# Minibinder variants against Prevotellaceae FtsZ

The starting design was a 93-residue minibinder modelled against the cell division protein FtsZ from Prevotellaceae. All structures and effects on binding were computed, not measured.

Target sequence: MKGNIKQGQELEALINQITSIPMTVAIKEEDLDYLHQAKAILKRRIHSFPKDDEPRVDSVIRELEDFGNIDYSQYDRIVIQIVTSSAYPLMMNELNRLVSLIDGKFSQAGVLWGIGTDNKLGDKILLQLVCSCQE

Starting binder: NPKRKKLLSIDLHINHNGEEYDFRIEMRFLVSELEKGEKYLVALAVLMERYVAAVQAEDEDAIEAIKKAADDAGYDGDEVMRILERELKKHNQ

Predicted structure:
Amino acid sequence: MKGNIKQGQELEALINQITSIPMTVAIKEEDLDYLHQAKAILKRRIHSFPKDDEPRVDSVIRELEDFGNIDYSQYDRIVIQIVTSSAYPLMMNELNRLVSLIDGKFSQAGVLWGIGTDNKLGDKILLQLVCSCQE
Amino acid sequence: NPKRKKLLSIDLHINHNGEEYDFRIEMRFLVSELEKGEKYLVALAVLMERYVAAVQAEDEDAIEAIKKAADDAGYDGDEVMRILERELKKHNQ
Repeated sequence: MKGNIKQGQELEALINQITSIPMTVAIKEEDLDYLHQAKAILKRRIHSFPKDDEPRVDSVIRELEDFGNIDYSQYDRIVIQIVTSSAYPLMMNELNRLVSLIDGKFSQAGVLWGIGTDNKLGDKILLQLVCSCQE
Repeated sequence: NPKRKKLLSIDLHINHNGEEYDFRIEMRFLVSELEKGEKYLVALAVLMERYVAAVQAEDEDAIEAIKKAADDAGYDGDEVMRILERELKKHNQ
């Protein structure tokens, strides 16, 4: 799911959504203060949906690589929140692959990482991506 | 100045089986490599959560798997394990 986020109540709801997730590596509300000055904000929300026996992270990477008609080169700030369940926590090889993808796709953007937990996910990964540009 | 070093840190909060752990991992990185250093600290955070669980369970195979995961990711697994052990010892004092 993806969509442009408007200043005001919609942005406040997004910030609250991100910061309300329990996180081992926290994104604090003040870390997101810059979004109030952003000219454009795009959100993507990706759940893993692996095909056959592939690793769950493969489906997230495949979805991230499918940019559609979106020009990501305009964004200079990236927030990435990776959420897994306690029973199926994020593994190092999964983090490394996601980091490599983001570095390749957003090489000129500042990136803020959050690592959180939602036990309703079962064995899935939820990745939330917030792209913005400052003006 | 790319030859100078800067201290980076990451704060962690881990709740495992009702036990709460707070860690602050600090390391120095070349100014030219700060982005790489920040990613290393995030990687250490992910491994620290597994390390706490493995130590609590007295699971030596899980501890070895953490070192292997660090090596496979291209880090110095021995250094990683020393850092994780040091931080847990500090918390237990």

The binder's first strand lay along the target loop carrying Thr24 and Val25. Its first helix covered a largely hydrophobic target surface formed by Leu90, Met92, Leu95, Val99, Trp113 and Ile115, with Asp103 at one end. Its second helix also reached target Met92. This design was the first baseline.

## Trial 1: H13E

Binder His13, in the first strand, shared a backbone hydrogen bond with target Thr24. Glutamate brought a large predicted loss. The variant could not be placed reliably on the target. Although the bond used only main-chain atoms, glutamate may have supported that strand pairing less well.

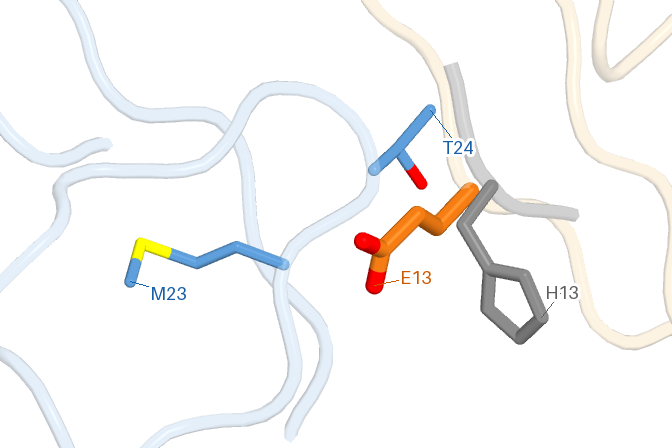
H13E near target Met23 and Thr24, with the old side chain gray, the new one orange and target residues blue. Throughout, dashed lines are the polar contacts of just the one model drawn; the text counts only contacts that most of the models share.

## Trial 2: I10V

Ile10, in the same binder strand, rested against target Val25. Valine came out behind in the prediction. Its binding mode was uncertain, but a side chain one carbon smaller may have filled this hydrophobic contact less well.

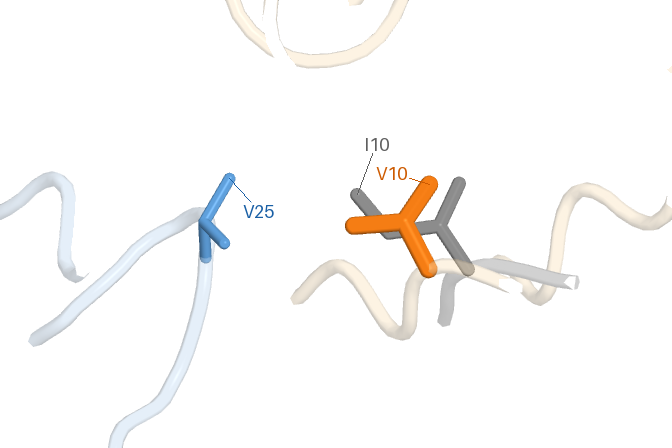
I10V beside target Val25.

## Trial 3: L12H

Leu12 of the binder strand only grazed target Thr24 and Val25. Predicted affinity fell sharply with histidine. No dependable complex emerged; a polar ring may have disturbed the packing that positioned the strand.

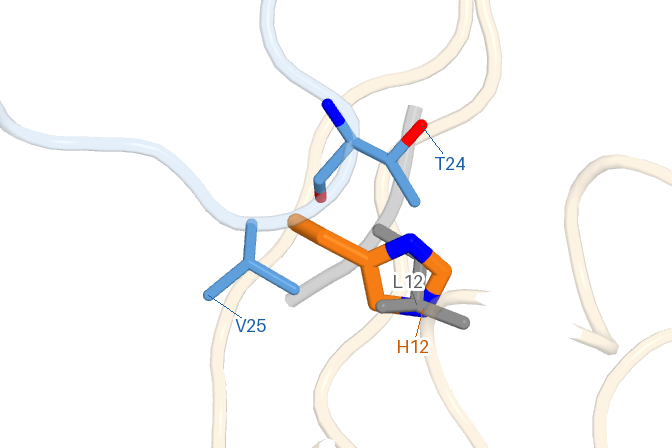
L12H with target Thr24 and Val25.

## Trial 4: A43G

Ala43, in the binder's first helix, sat against target Met92. The calculation strongly disfavored glycine and left the docking unresolved. Losing the methyl group probably cost both a close fit and some helix stability.

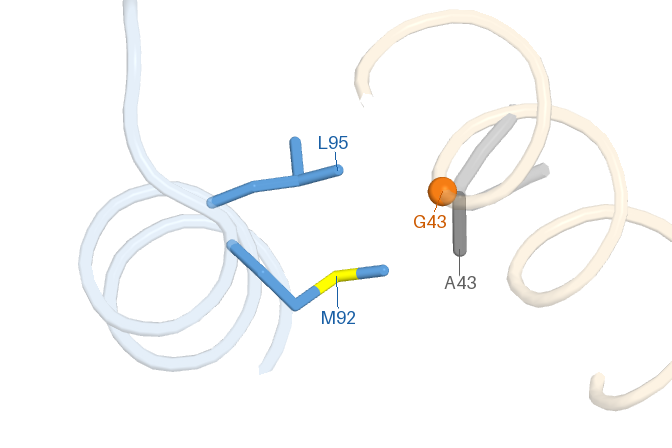
A43G near target Met92 and Leu95.

## Trial 5: A69E

Ala69, in the binder's second helix, hardly reached target Met92. Glutamate gave a large predicted gain and entered the baseline. Glu69 lay against Met92 and hydrogen-bonded to its backbone, plausibly anchoring the start of that target helix, where exposed amides suit a carboxylate. Elsewhere, binder Arg50 met target Pro89, while binder Val46 left target Leu95.

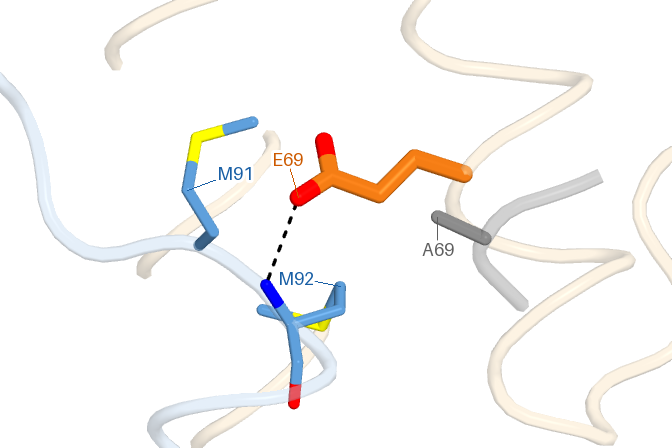
A69E with target Met91 and Met92.

## Trial 6: K39L

Lys39, in the binder's first helix, touched target Val99 and formed a salt bridge with Asp103. Predicted affinity was essentially unchanged with leucine, so lysine stayed. Leu39 contacted target Val99 and Trp113. Either this packing offset the lost bridge, or the bridge contributed little.

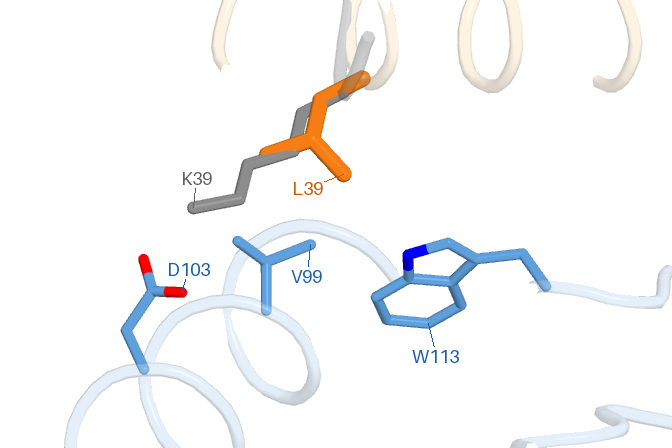
K39L among target Val99, Asp103 and Trp113.

## Trial 7: A43V

Valine replaced binder Ala43, whose methyl group met target Met92. The variant was a much poorer predicted binder. Val43 still touched Met92, and binder Val46 regained target Leu95, so missing contacts were not the explanation. A branched side chain may have fitted this helical site badly.

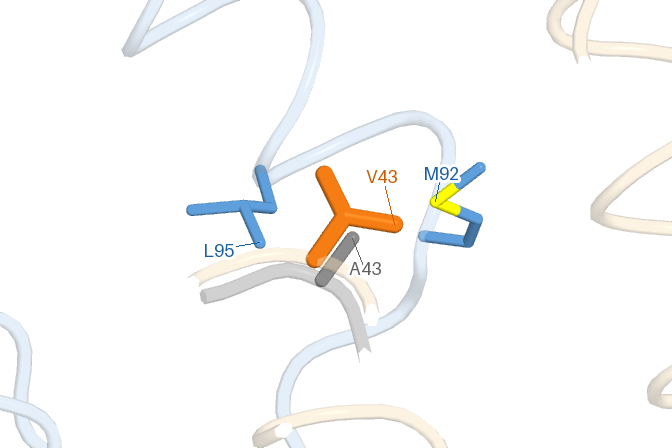
A43V near target Met92 and Leu95.

## Trial 8: L47W + E49N

In the binder's first helix, Leu47 leaned on target Met92, and Glu49 touched and hydrogen-bonded to target Thr24. The pair came out far behind in the prediction, with no trustworthy placement. Added bulk or shorter polar reach could have been responsible; this trial did not separate them.

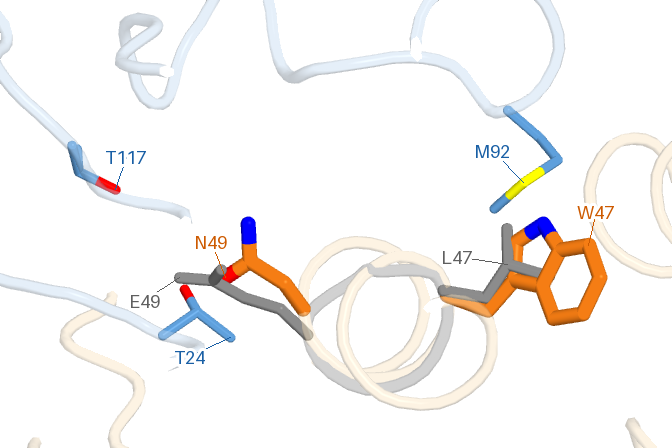
L47W + E49N with target Thr24, Met92 and Thr117.

## Trial 9: R50I

Arg50, in the binder's first helix, lay across target Pro89 and Met91. Isoleucine caused a large predicted loss. It kept only Met91, while binder Val46 traded target Ile115 for Leu95. Arginine's long, flexible chain probably spanned this loop better.

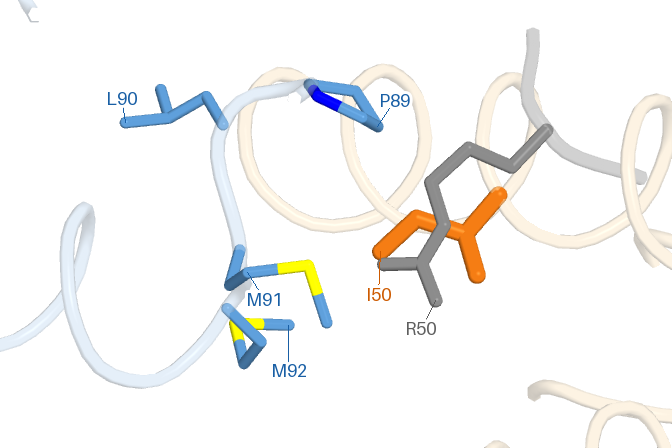
R50I beside target Pro89, Leu90, Met91 and Met92.

## Trial 10: A43R

Binder Ala43, against target Met92, became arginine. Predicted affinity fell steeply. Arg43 kept Met92 and hydrogen-bonded to target Asn96, but binder Val42 and Val46 lost target Leu95 and Met92, respectively. The long side chain apparently disrupted packing that alanine allowed.

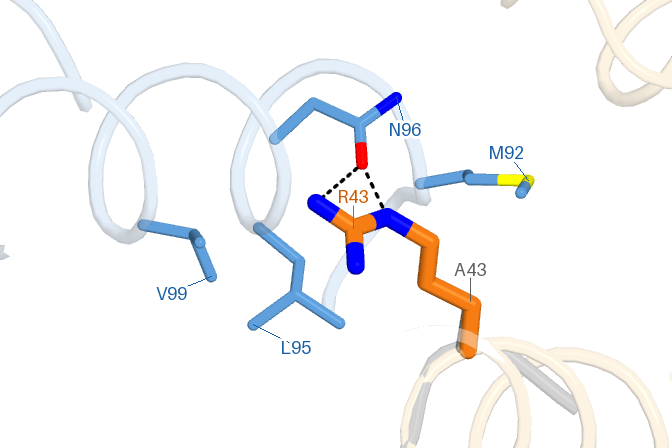
A43R among target Met92, Leu95, Asn96 and Val99.

## Trial 11: L47W

Binder Leu47, another neighbor of target Met92, was now mutated alone. Tryptophan was heavily disfavored by the calculation, even without E49N. It still contacted Met92, but binder Val42 lost target Ile115, suggesting that the large ring shifted the helix.

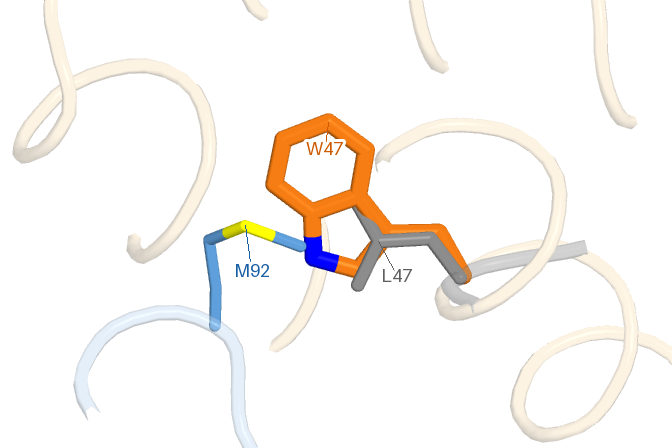
L47W beside target Met92.

## Trial 12: I14K

Ile14, in the binder's first strand, pressed against target Thr24. Lysine made a far poorer predicted binder. It found no lasting target partner, and binder Val46 lost target Leu90 and Met92. A charge here may have unsettled the packing of both strand and helix.

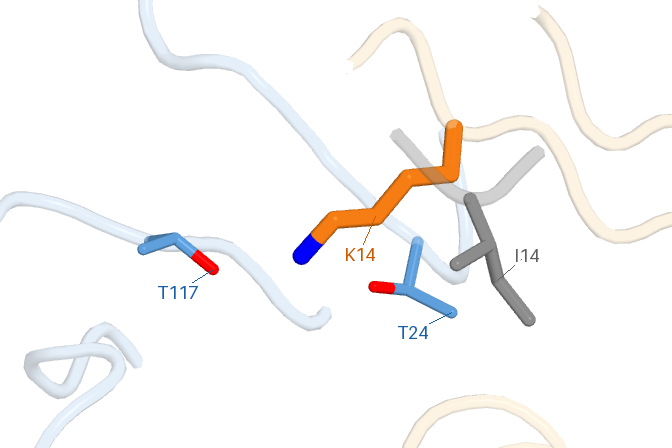
I14K near target Thr24 and Thr117.

## Trial 13: A45I + E49T

Ala45, in the binder's first helix, brushed target Thr24 and Val25, while binder Glu49 hydrogen-bonded to Thr24. The predicted loss was large, and no reliable arrangement was found. Crowding, a lost bond or two β-branched residues weakening the helix were all possible, and neither mutation could be singled out.

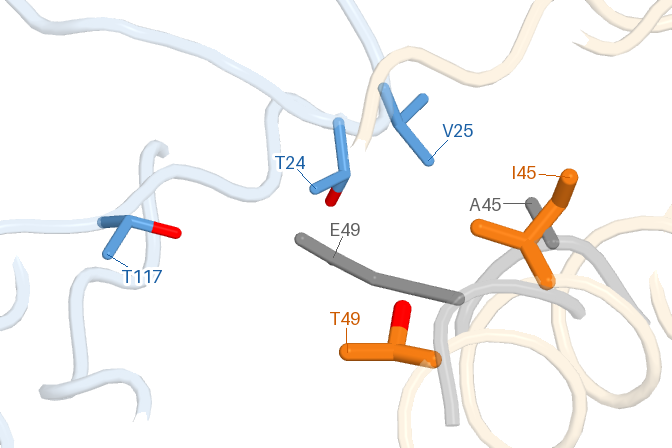
A45I + E49T with target Thr24, Val25 and Thr117.

## Trial 14: I10Y

Tyrosine replaced binder Ile10 opposite target Val25. Predicted affinity fell. Tyr10 retained that contact, while binder Glu35 came near the like-charged target Asp103. Together with the valine result, this suggested a site matched to isoleucine's size and shape.

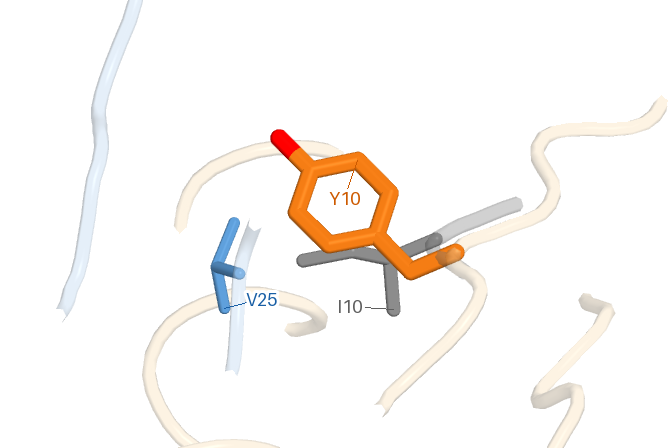
I10Y beside target Val25.

## Trial 15: L12I

In the current baseline, binder Leu12 rested on target Thr24. Isoleucine came out ahead in the prediction and was carried forward. Ile12 only skimmed Thr24, but binder Val46 regained target Leu95. The benefit was perhaps indirect: unlike histidine, isoleucine is aliphatic and strongly favors strands.

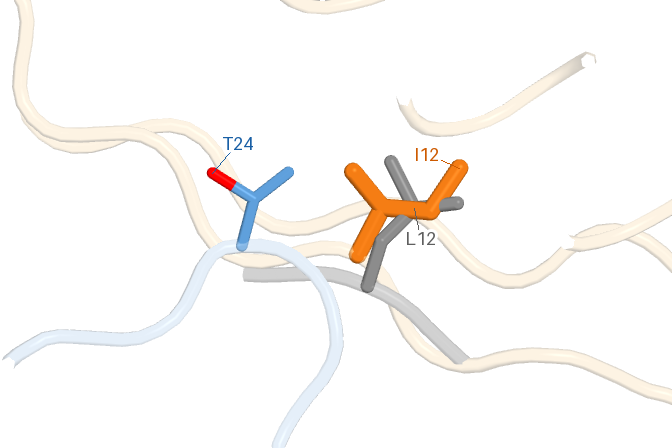
L12I beside target Thr24.

## Trial 16: E35R + V42I

In the binder's first helix, Glu35 had no persistent target contact, and Val42 touched target Ile115. The calculation favored the pair, which joined the baseline. Arg35 formed a salt bridge with target Asp103 and hydrogen bonds to the backbones of Ser107 and Ala109. Ile42 reached target Leu95, Trp113 and Ile115, although binder Val46 lost Leu95. Complementary charge, fuller hydrophobic packing or both may have helped.

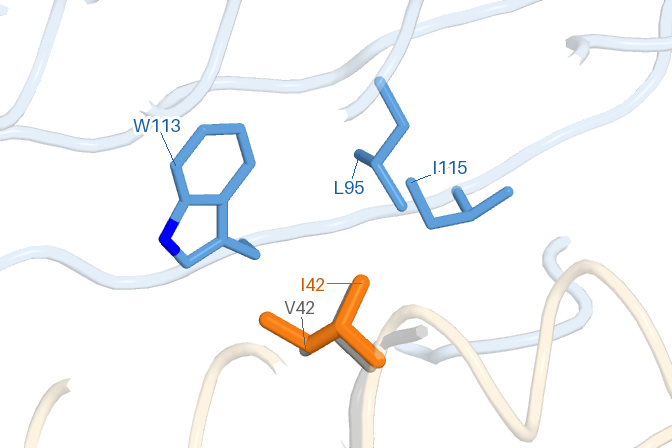
V42I among target Leu95, Trp113 and Ile115.

## Trial 17: R50W

Binder Arg50 still spanned target Pro89 and Met91. Tryptophan gave a poorer predicted binder. Like isoleucine, it retained only Met91, again suggesting that reaching Pro89 mattered. Binder Val46 also lost target Leu90 and Ile115, and binder Glu69 lost its hydrogen bond to target Met92.

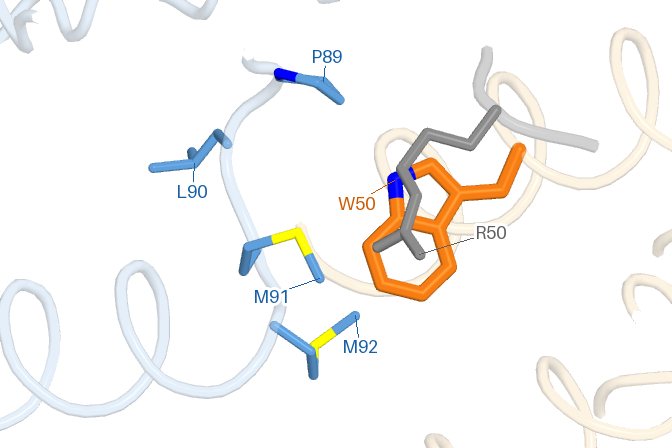
R50W with target Pro89, Leu90, Met91 and Met92.

## Trial 18: L47I + E69R

Binder Leu47 touched target Met92, while binder Glu69 contacted Met91 and Met92 and bonded to the latter's backbone. Predicted affinity dropped greatly, and the complex was poorly defined. Arginine cannot replace glutamate as a hydrogen-bond acceptor, a plausible cause, though branching at binder position 47 may also have hurt.

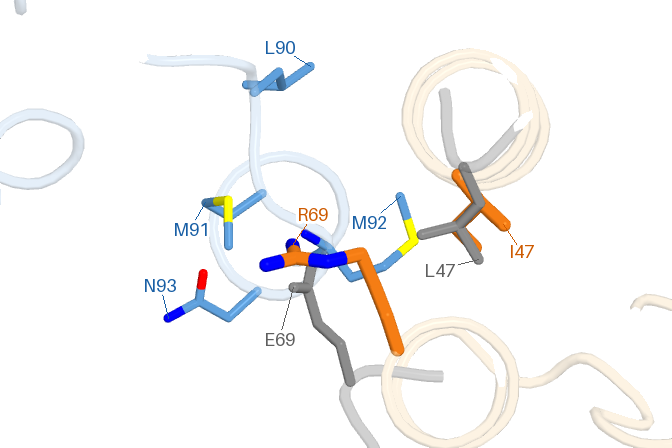
L47I + E69R laid onto the earlier design's pose, with target Leu90, Met91, Met92 and Asn93.

## Trial 19: K39E

Binder Lys39 lay on target Val99 and paired with Asp103. Predicted affinity rose with glutamate, which was kept. Glu39 still touched Val99 but sat near the like-charged Asp103, so its own contacts did not explain the gain. Binder Ile42, Val46 and Ala73 picked up target Val25, Leu95 and Met92, respectively, while binder Arg35 lost its bond to target Ser107. Better packing elsewhere may have outweighed the repulsion.

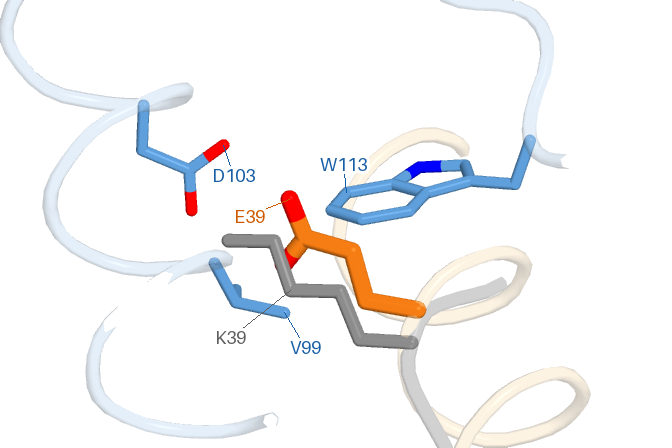
K39E among target Val99, Asp103 and Trp113.

## L12I + E35R + K39E + V42I + A69E

The best design carried these five mutations and came out far ahead of the start in the prediction, with a confidently modelled interface.

Final binder: NPKRKKLLSIDIHINHNGEEYDFRIEMRFLVSELRKGEEYLIALAVLMERYVAAVQAEDEDAIEAIKKEADDAGYDGDEVMRILERELKKHNQ

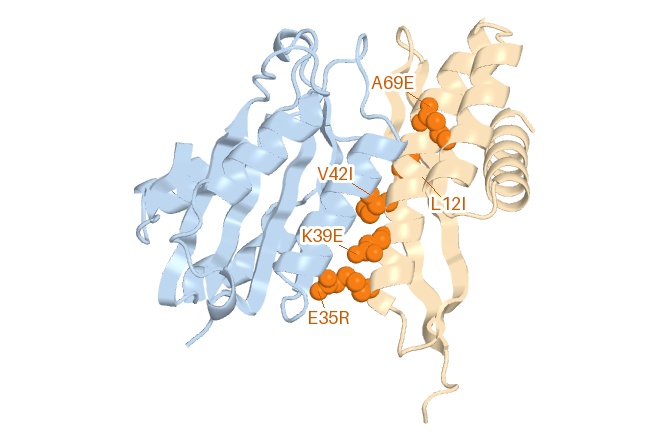
The whole final complex, with the target pale blue, the binder pale orange and side chains that differ from the start as orange spheres.

## What this target wants from a binder

The predictions favored a close fit around target Met92, supplied by binder Ala43, Val46, Leu47 and Ala73, with Glu69 bonding to its backbone. Binder Arg50 suited the adjacent target Pro89 and Met91. Binder Ile42, on the target's Leu95, Trp113 and Ile115, and Arg35, opposite its Asp103, were favored as a pair. Binder position 39 needed no salt bridge, and glutamate did best there.

Along target Thr24 and Val25, the calculations preferred isoleucine at binder positions 10, 12 and 14, with His13 pairing through its backbone. Binder Glu49 also bonded to Thr24, though it was never varied alone.

The predictions argued against glycine or larger residues at binder position 43, tryptophan at 47, isoleucine or tryptophan at 50, and resizing Ile10. They also disfavored glutamate at 13 and polar or charged side chains at 12 and 14.